# A nanobody on a helix and loop of precorrin-2 dehydrogenase

The nanobody covered one face of a helix, together with the loop that follows it, on precorrin-2 dehydrogenase from Gammaproteobacteria. This surface mixed glutamates and arginines with small nonpolar residues and a tryptophan.

Target sequence, possibly a single domain of the enzyme: MEYLPIFAEVKDRPVLVIGGGEIAARKITFLLRAEAKVHIVAETLMPELAEKVEREEIQWRATVFEEQQLDDVFLVIAATEDDELNQRVYVAAKRALSAGQRRG

Starting nanobody: QVQLVESGGALVQPGGSLRLSCAASGRTSSITSIRWYRQAPGKEREWVAYIIMITGGTLYEDSVKGRFTISRDDARNTVYLQMNSLKPEDTAVYYCAARVITDFGLPEYWGQGTQVTVSS

Numbering is sequential along each chain and follows no antibody scheme. At the start, binder loops CDR1 and CDR2 lay along target helix residues P47, E51 and E54, while CDR3 also reached the target loop around W60 to T63. All structures and binding effects here are computed estimates that would still have to be tested by experiment. Each mutant was made from, and compared with, the best design so far, called the template.

## The face of the helix

With T32F in CDR1, predicted affinity was higher. The threonine had hydrogen-bonded to target E54 and rested against W60. Phenylalanine gave up that bond but packed against target A50, V53, E54 and W60, spanning helix and loop. The broad ring probably covered this largely nonpolar patch better than a small polar side chain could. Elsewhere, binder Y50 gained hydrogen bonds to target E51 and R55, and binder R99 bonded to the backbone of target E54, while binder S33 and I101 lost some packing. This mutant became the template.

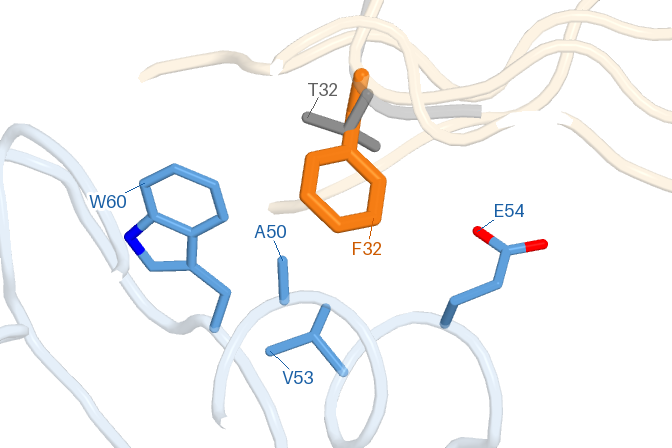
T32F beside target A50, V53, E54 and W60, with the old side chain gray, the new one orange and target residues blue. Each close-up shows one of several predicted models, with close polar atoms joined by dashes; the discussion ignores those that don't recur across predictions.

Combining S30G, F32L and G57K sent computed binding sharply down. In the template, binder S30 had made no steady contact, and G57 in CDR2 had only grazed target E51. The mutant could not be placed reliably, so its contacts were unknown. Leucine may have covered less of the patch under the F32 ring, but its effect could not be separated from those of the other replacements.

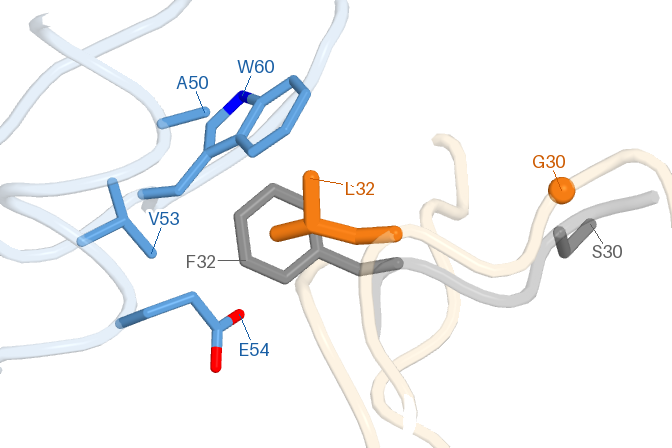
F32L and S30G, shown with target A50, V53, E54 and W60.

The CDR2 replacement I52Y gave a much lower predicted affinity. Isoleucine had fitted against target A50, E51 and E54, a reminder that glutamates offer hydrocarbon stems as well as charges. No dependable pose emerged with tyrosine, whose longer, rigid side chain may have been too bulky so close to the helix.

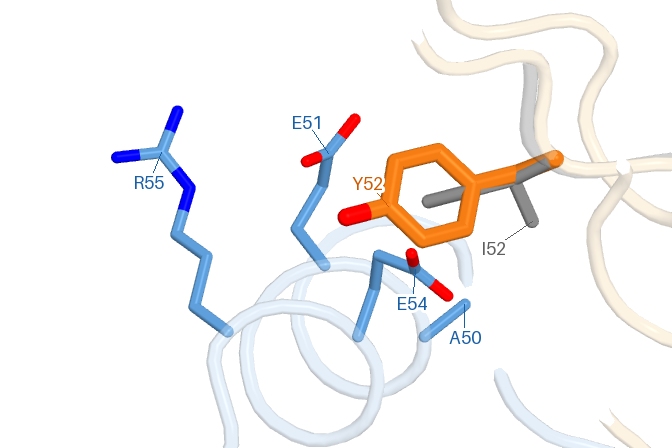
I52Y laid onto the template's pose, near target A50, E51, E54 and R55.

Computed binding went down for the mutant carrying T55G, G56S and P107E. Of the original residues, only binder T55 had made steady contact, leaning on target P47. Glycine would remove that side chain and loosen CDR2, although the mutant's position was uncertain and no replacement could be singled out.

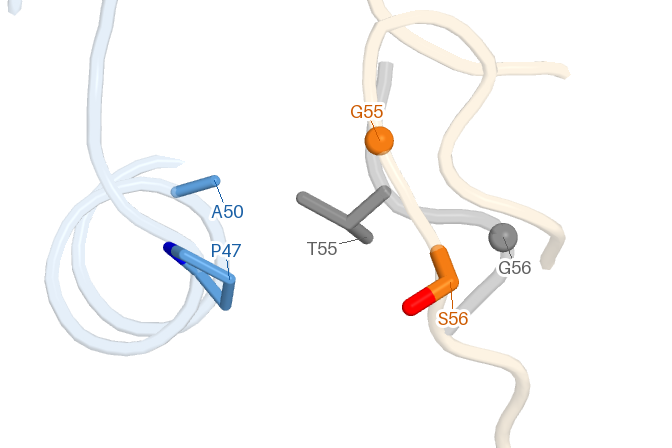
T55G and G56S superimposed on the template's pose, with target P47 and A50.

## CDR3 along the target loop

When I54V, D103R and F104T were made together, predicted affinity was higher. Binder D103 had only brushed target R61, A62 and T63, whereas R103 formed a salt bridge with target E66 and a backbone-to-backbone hydrogen bond with T63. Binder position 54 lost its faint contact with target L45 and A50, and position 104 stayed marginal. A long, positive side chain reaching an acidic partner was a plausible explanation, but D103R was never tested alone. All three replacements passed into the template.

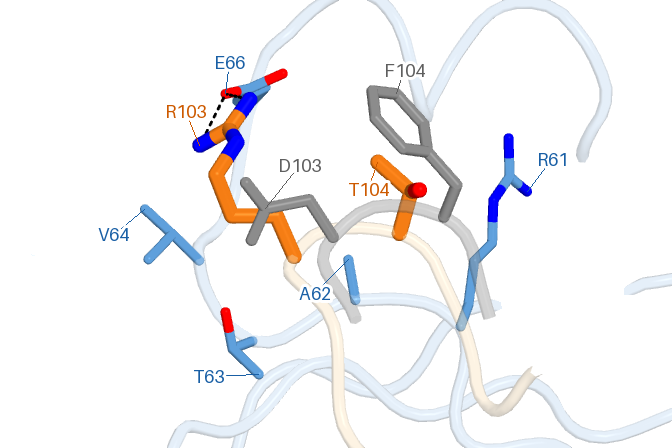
D103R and F104T alongside target R61, A62, T63, V64 and E66.

Next door, T102N brought computed binding down. Neither threonine nor asparagine did more than skim the target loop. Binder R103, however, lost its backbone hydrogen bond to target T63, even as binder I101 gained packing there. The branched threonine may have helped hold CDR3 in a shape suited to backbone pairing.

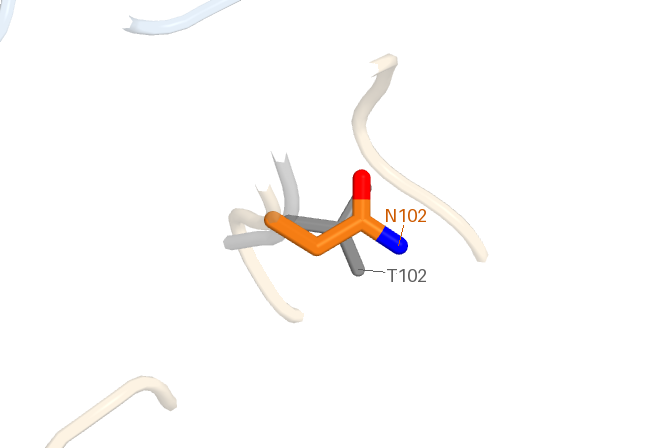
T102N, with no target residue near enough to be drawn.

## The centre of the site and its rim

G57K, T58I and T104P together left predicted affinity far lower. The original residues had touched the target lightly at most, and the mutant had no trustworthy pose, so contacts did not explain the result. Replacing glycine or introducing proline restricts a backbone, which might have distorted CDR2 or CDR3.

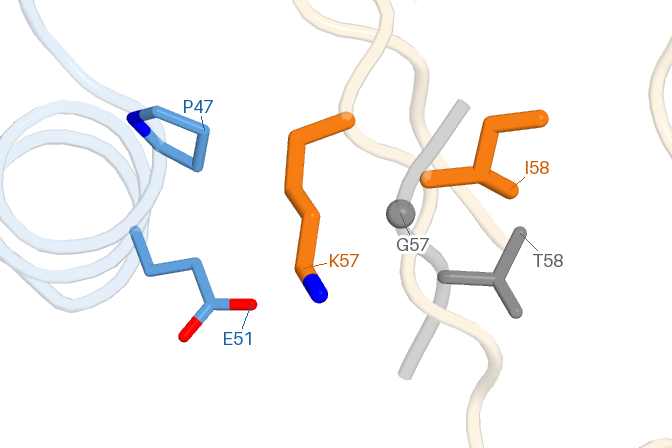
G57K and T58I, shown with target P47 and E51.

With F32L accompanying G57K and T104P, computed binding again went steeply down, and no reliable arrangement was found. The F32 ring that had joined target A50, V53, E54 and W60 was gone. Yet the other two replacements had also appeared in the preceding mutant, so the loss could not be assigned to leucine.

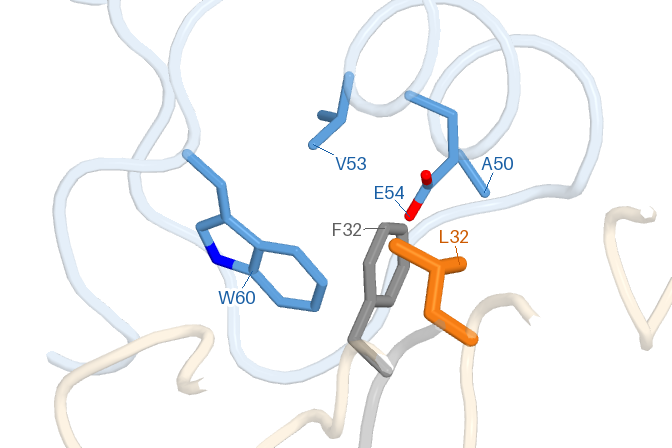
F32L against target A50, V53, E54 and W60.

Predicted affinity was far lower after R35N, Y50K and R99H. In the template, binder R35 and R99 had both formed salt bridges with target E54 and hydrogen bonds to the helix backbone, with R35 also pairing with target E56. Binder Y50 had bonded to target E51 and R55. The mutant's placement was unresolved, but asparagine and histidine, shorter and largely uncharged, would be poor substitutes for arginine at this acidic helix end. The contribution of each replacement remained unknown.

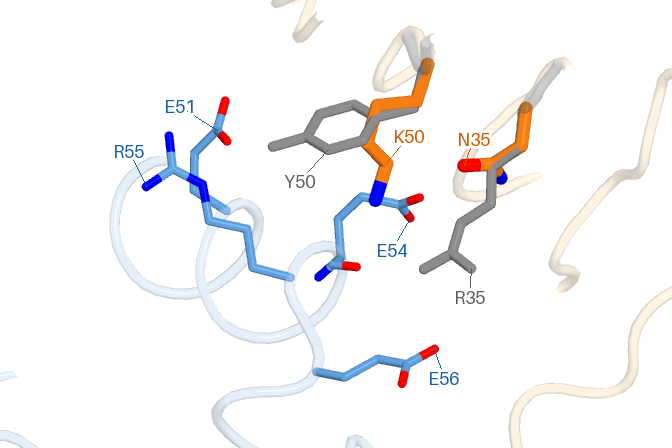
Y50K and R35N laid onto the template's pose, with target E51, E54, R55 and E56.

I101Y alone drove computed binding far down. Isoleucine had packed against target W60, and the tyrosine mutant could not be positioned with confidence. Although an aromatic ring had suited binder position 32 beside the same tryptophan, position 101 may have lacked room for one.

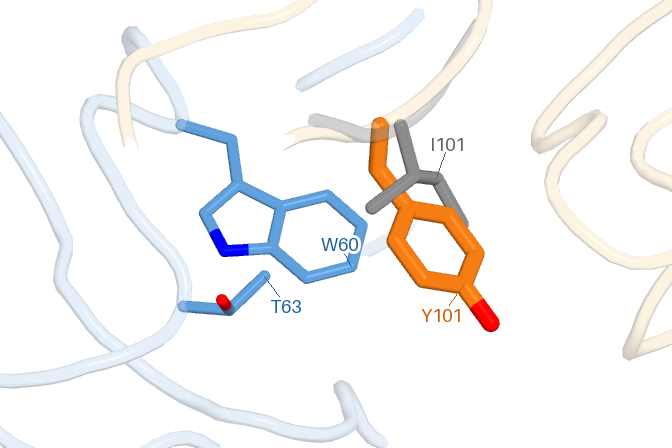
I101Y near target W60 and T63.

For G57R, predicted affinity was lower. Where glycine had scarcely reached target E51, arginine formed a salt bridge with it, and binder I101 gained packing on target T63. Binder Y50, however, lost its hydrogen bonds to target E51 and R55. The arginine may have competed with the tyrosine for E51, so that the new ion pair cost more than it returned.

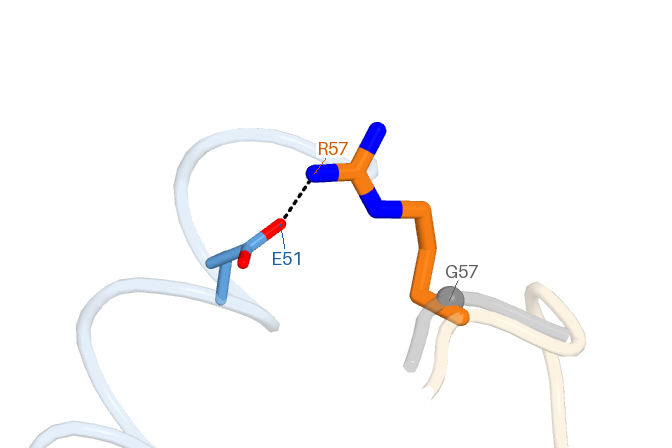
G57R beside target E51.

Computed binding went up with T104N in CDR3. Threonine and asparagine both made only glancing contact with target R61 and A62, so the contacts offered no explanation. An effect on loop shape was possible, since asparagine accepts backbone conformations that threonine disfavors. N104 was kept in the template.

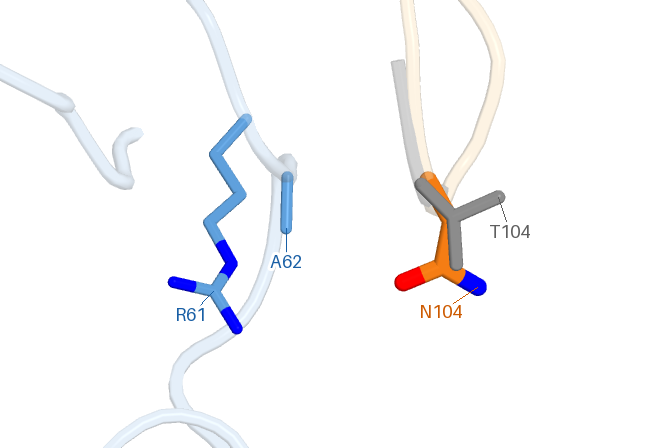
T104N next to target R61 and A62.

## CDR2 and its partners across the interface

The replacement Y50E made predicted affinity much lower. Tyrosine had hydrogen-bonded to target E51 and R55 while lying against E54. No credible pose was obtained with glutamate, which probably both sacrificed the ring's packing and brought a negative charge close to the target's own glutamates.

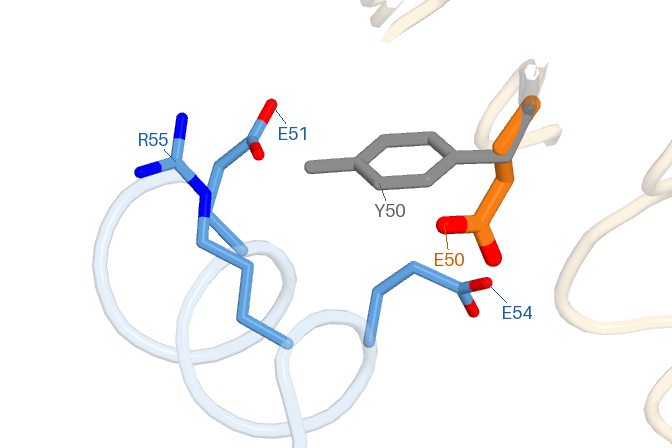
Y50E overlaid on the template's pose, with target E51, E54 and R55.

In the mutant with I52V, G57R and R99N, computed binding went a long way down, leaving no well-defined complex. Valine shortened the side chain that had rested on target A50, E51 and E54, and asparagine could not reproduce the salt bridge from binder R99 to target E54. G57R alone had done less harm on the previous template, which suggested that one or both of its companions added to the loss.

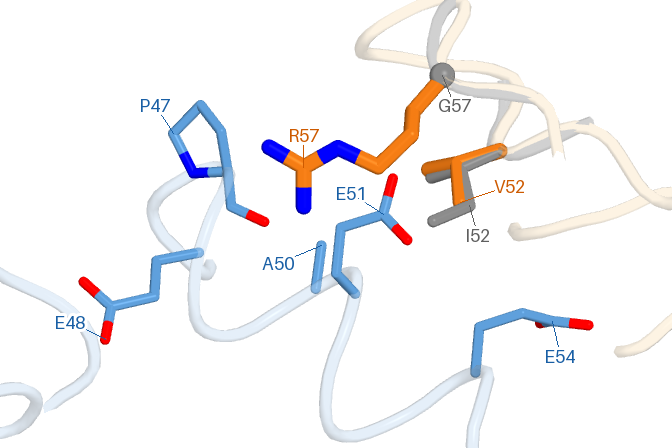
I52V and G57R laid onto the template's pose, among target P47, E48, A50, E51 and E54.

L59I in CDR2 resulted in lower predicted affinity. Both isomers only just reached target R55, but binder Y50 lost its hydrogen bonds to target E51 and R55, and binder R99 lost its bond to the backbone of target V53. Moving the side-chain branch nearer the backbone may have nudged this polar network out of alignment.

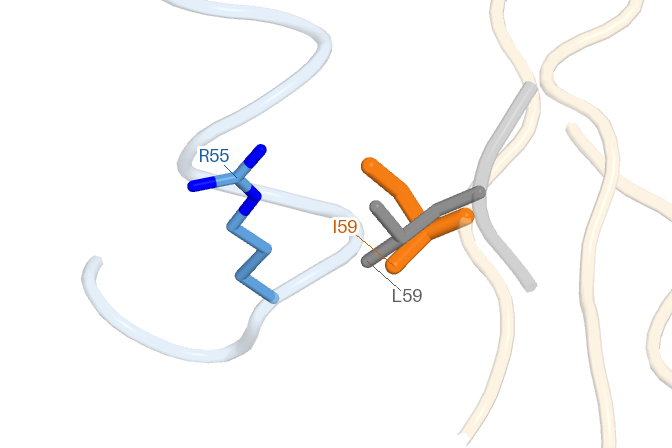
L59I beside target R55.

T55L, R99Y and R103Q jointly took computed binding sharply down. Binder T55 had lain against target P47, and binder R99 had paired with target E54. Binder R103 had paired with target E66 while also contacting T63 and V64. The mutant had no reliable pose. Removing positive charges from opposite acidic partners was a likely cause, though the larger leucine could also have contributed.

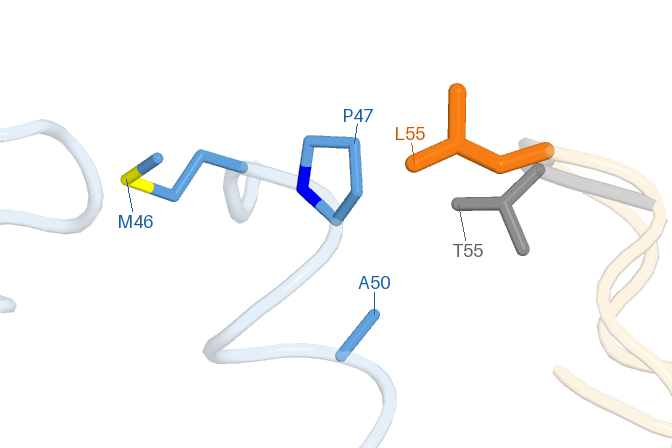
T55L superimposed on the template's pose, with target M46, P47 and A50.

## The interface as a whole

The best design carried T32F, I54V, D103R and F104N relative to the start. Its predicted affinity was far higher than that of the starting nanobody, and its interface was modelled with moderate confidence.

Final nanobody: QVQLVESGGALVQPGGSLRLSCAASGRTSSIFSIRWYRQAPGKEREWVAYIIMVTGGTLYEDSVKGRFTISRDDARNTVYLQMNSLKPEDTAVYYCAARVITRNGLPEYWGQGTQVTVSS

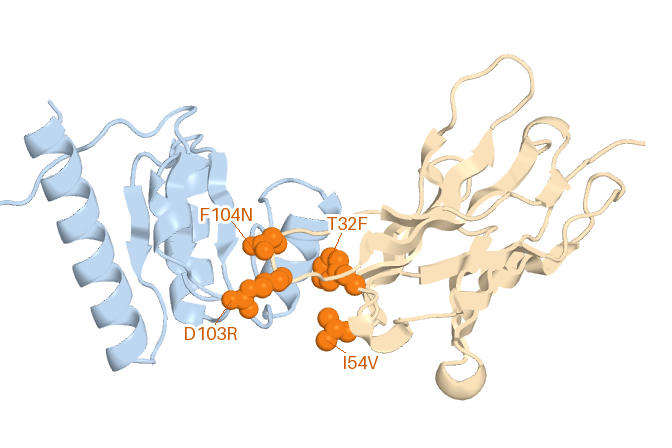
The whole final complex, with the target pale blue, the binder pale orange and side chains that differ from the start as orange spheres.

The predictions favored a binder with a nonpolar core: phenylalanine at 32 over target A50, V53 and W60, isoleucine at 52 against the helix, and isoleucine at 101 against target W60. Around it they favored binder arginines at 35 and 99 facing the acidic helix end, and tyrosine at 50 linking target E51 and R55. Binder S33 added a hydrogen bond to target E54, and binder T55 covered target P47. Along the loop, the preferred design paired the backbones of binder R103 and G105 with target T63 and R61, with the arginine reaching target E66. Threonine at 102, asparagine at 104, glycine at 57 and leucine at 59 were preferred despite little direct contact.

The predictions argued against tyrosine at binder positions 52 and 101, an acidic residue at 50, and combinations that removed the interface arginines. They also disfavored replacements at the rim that disturbed the hydrogen bonds of binder Y50 or R103, even when a new contact came in exchange.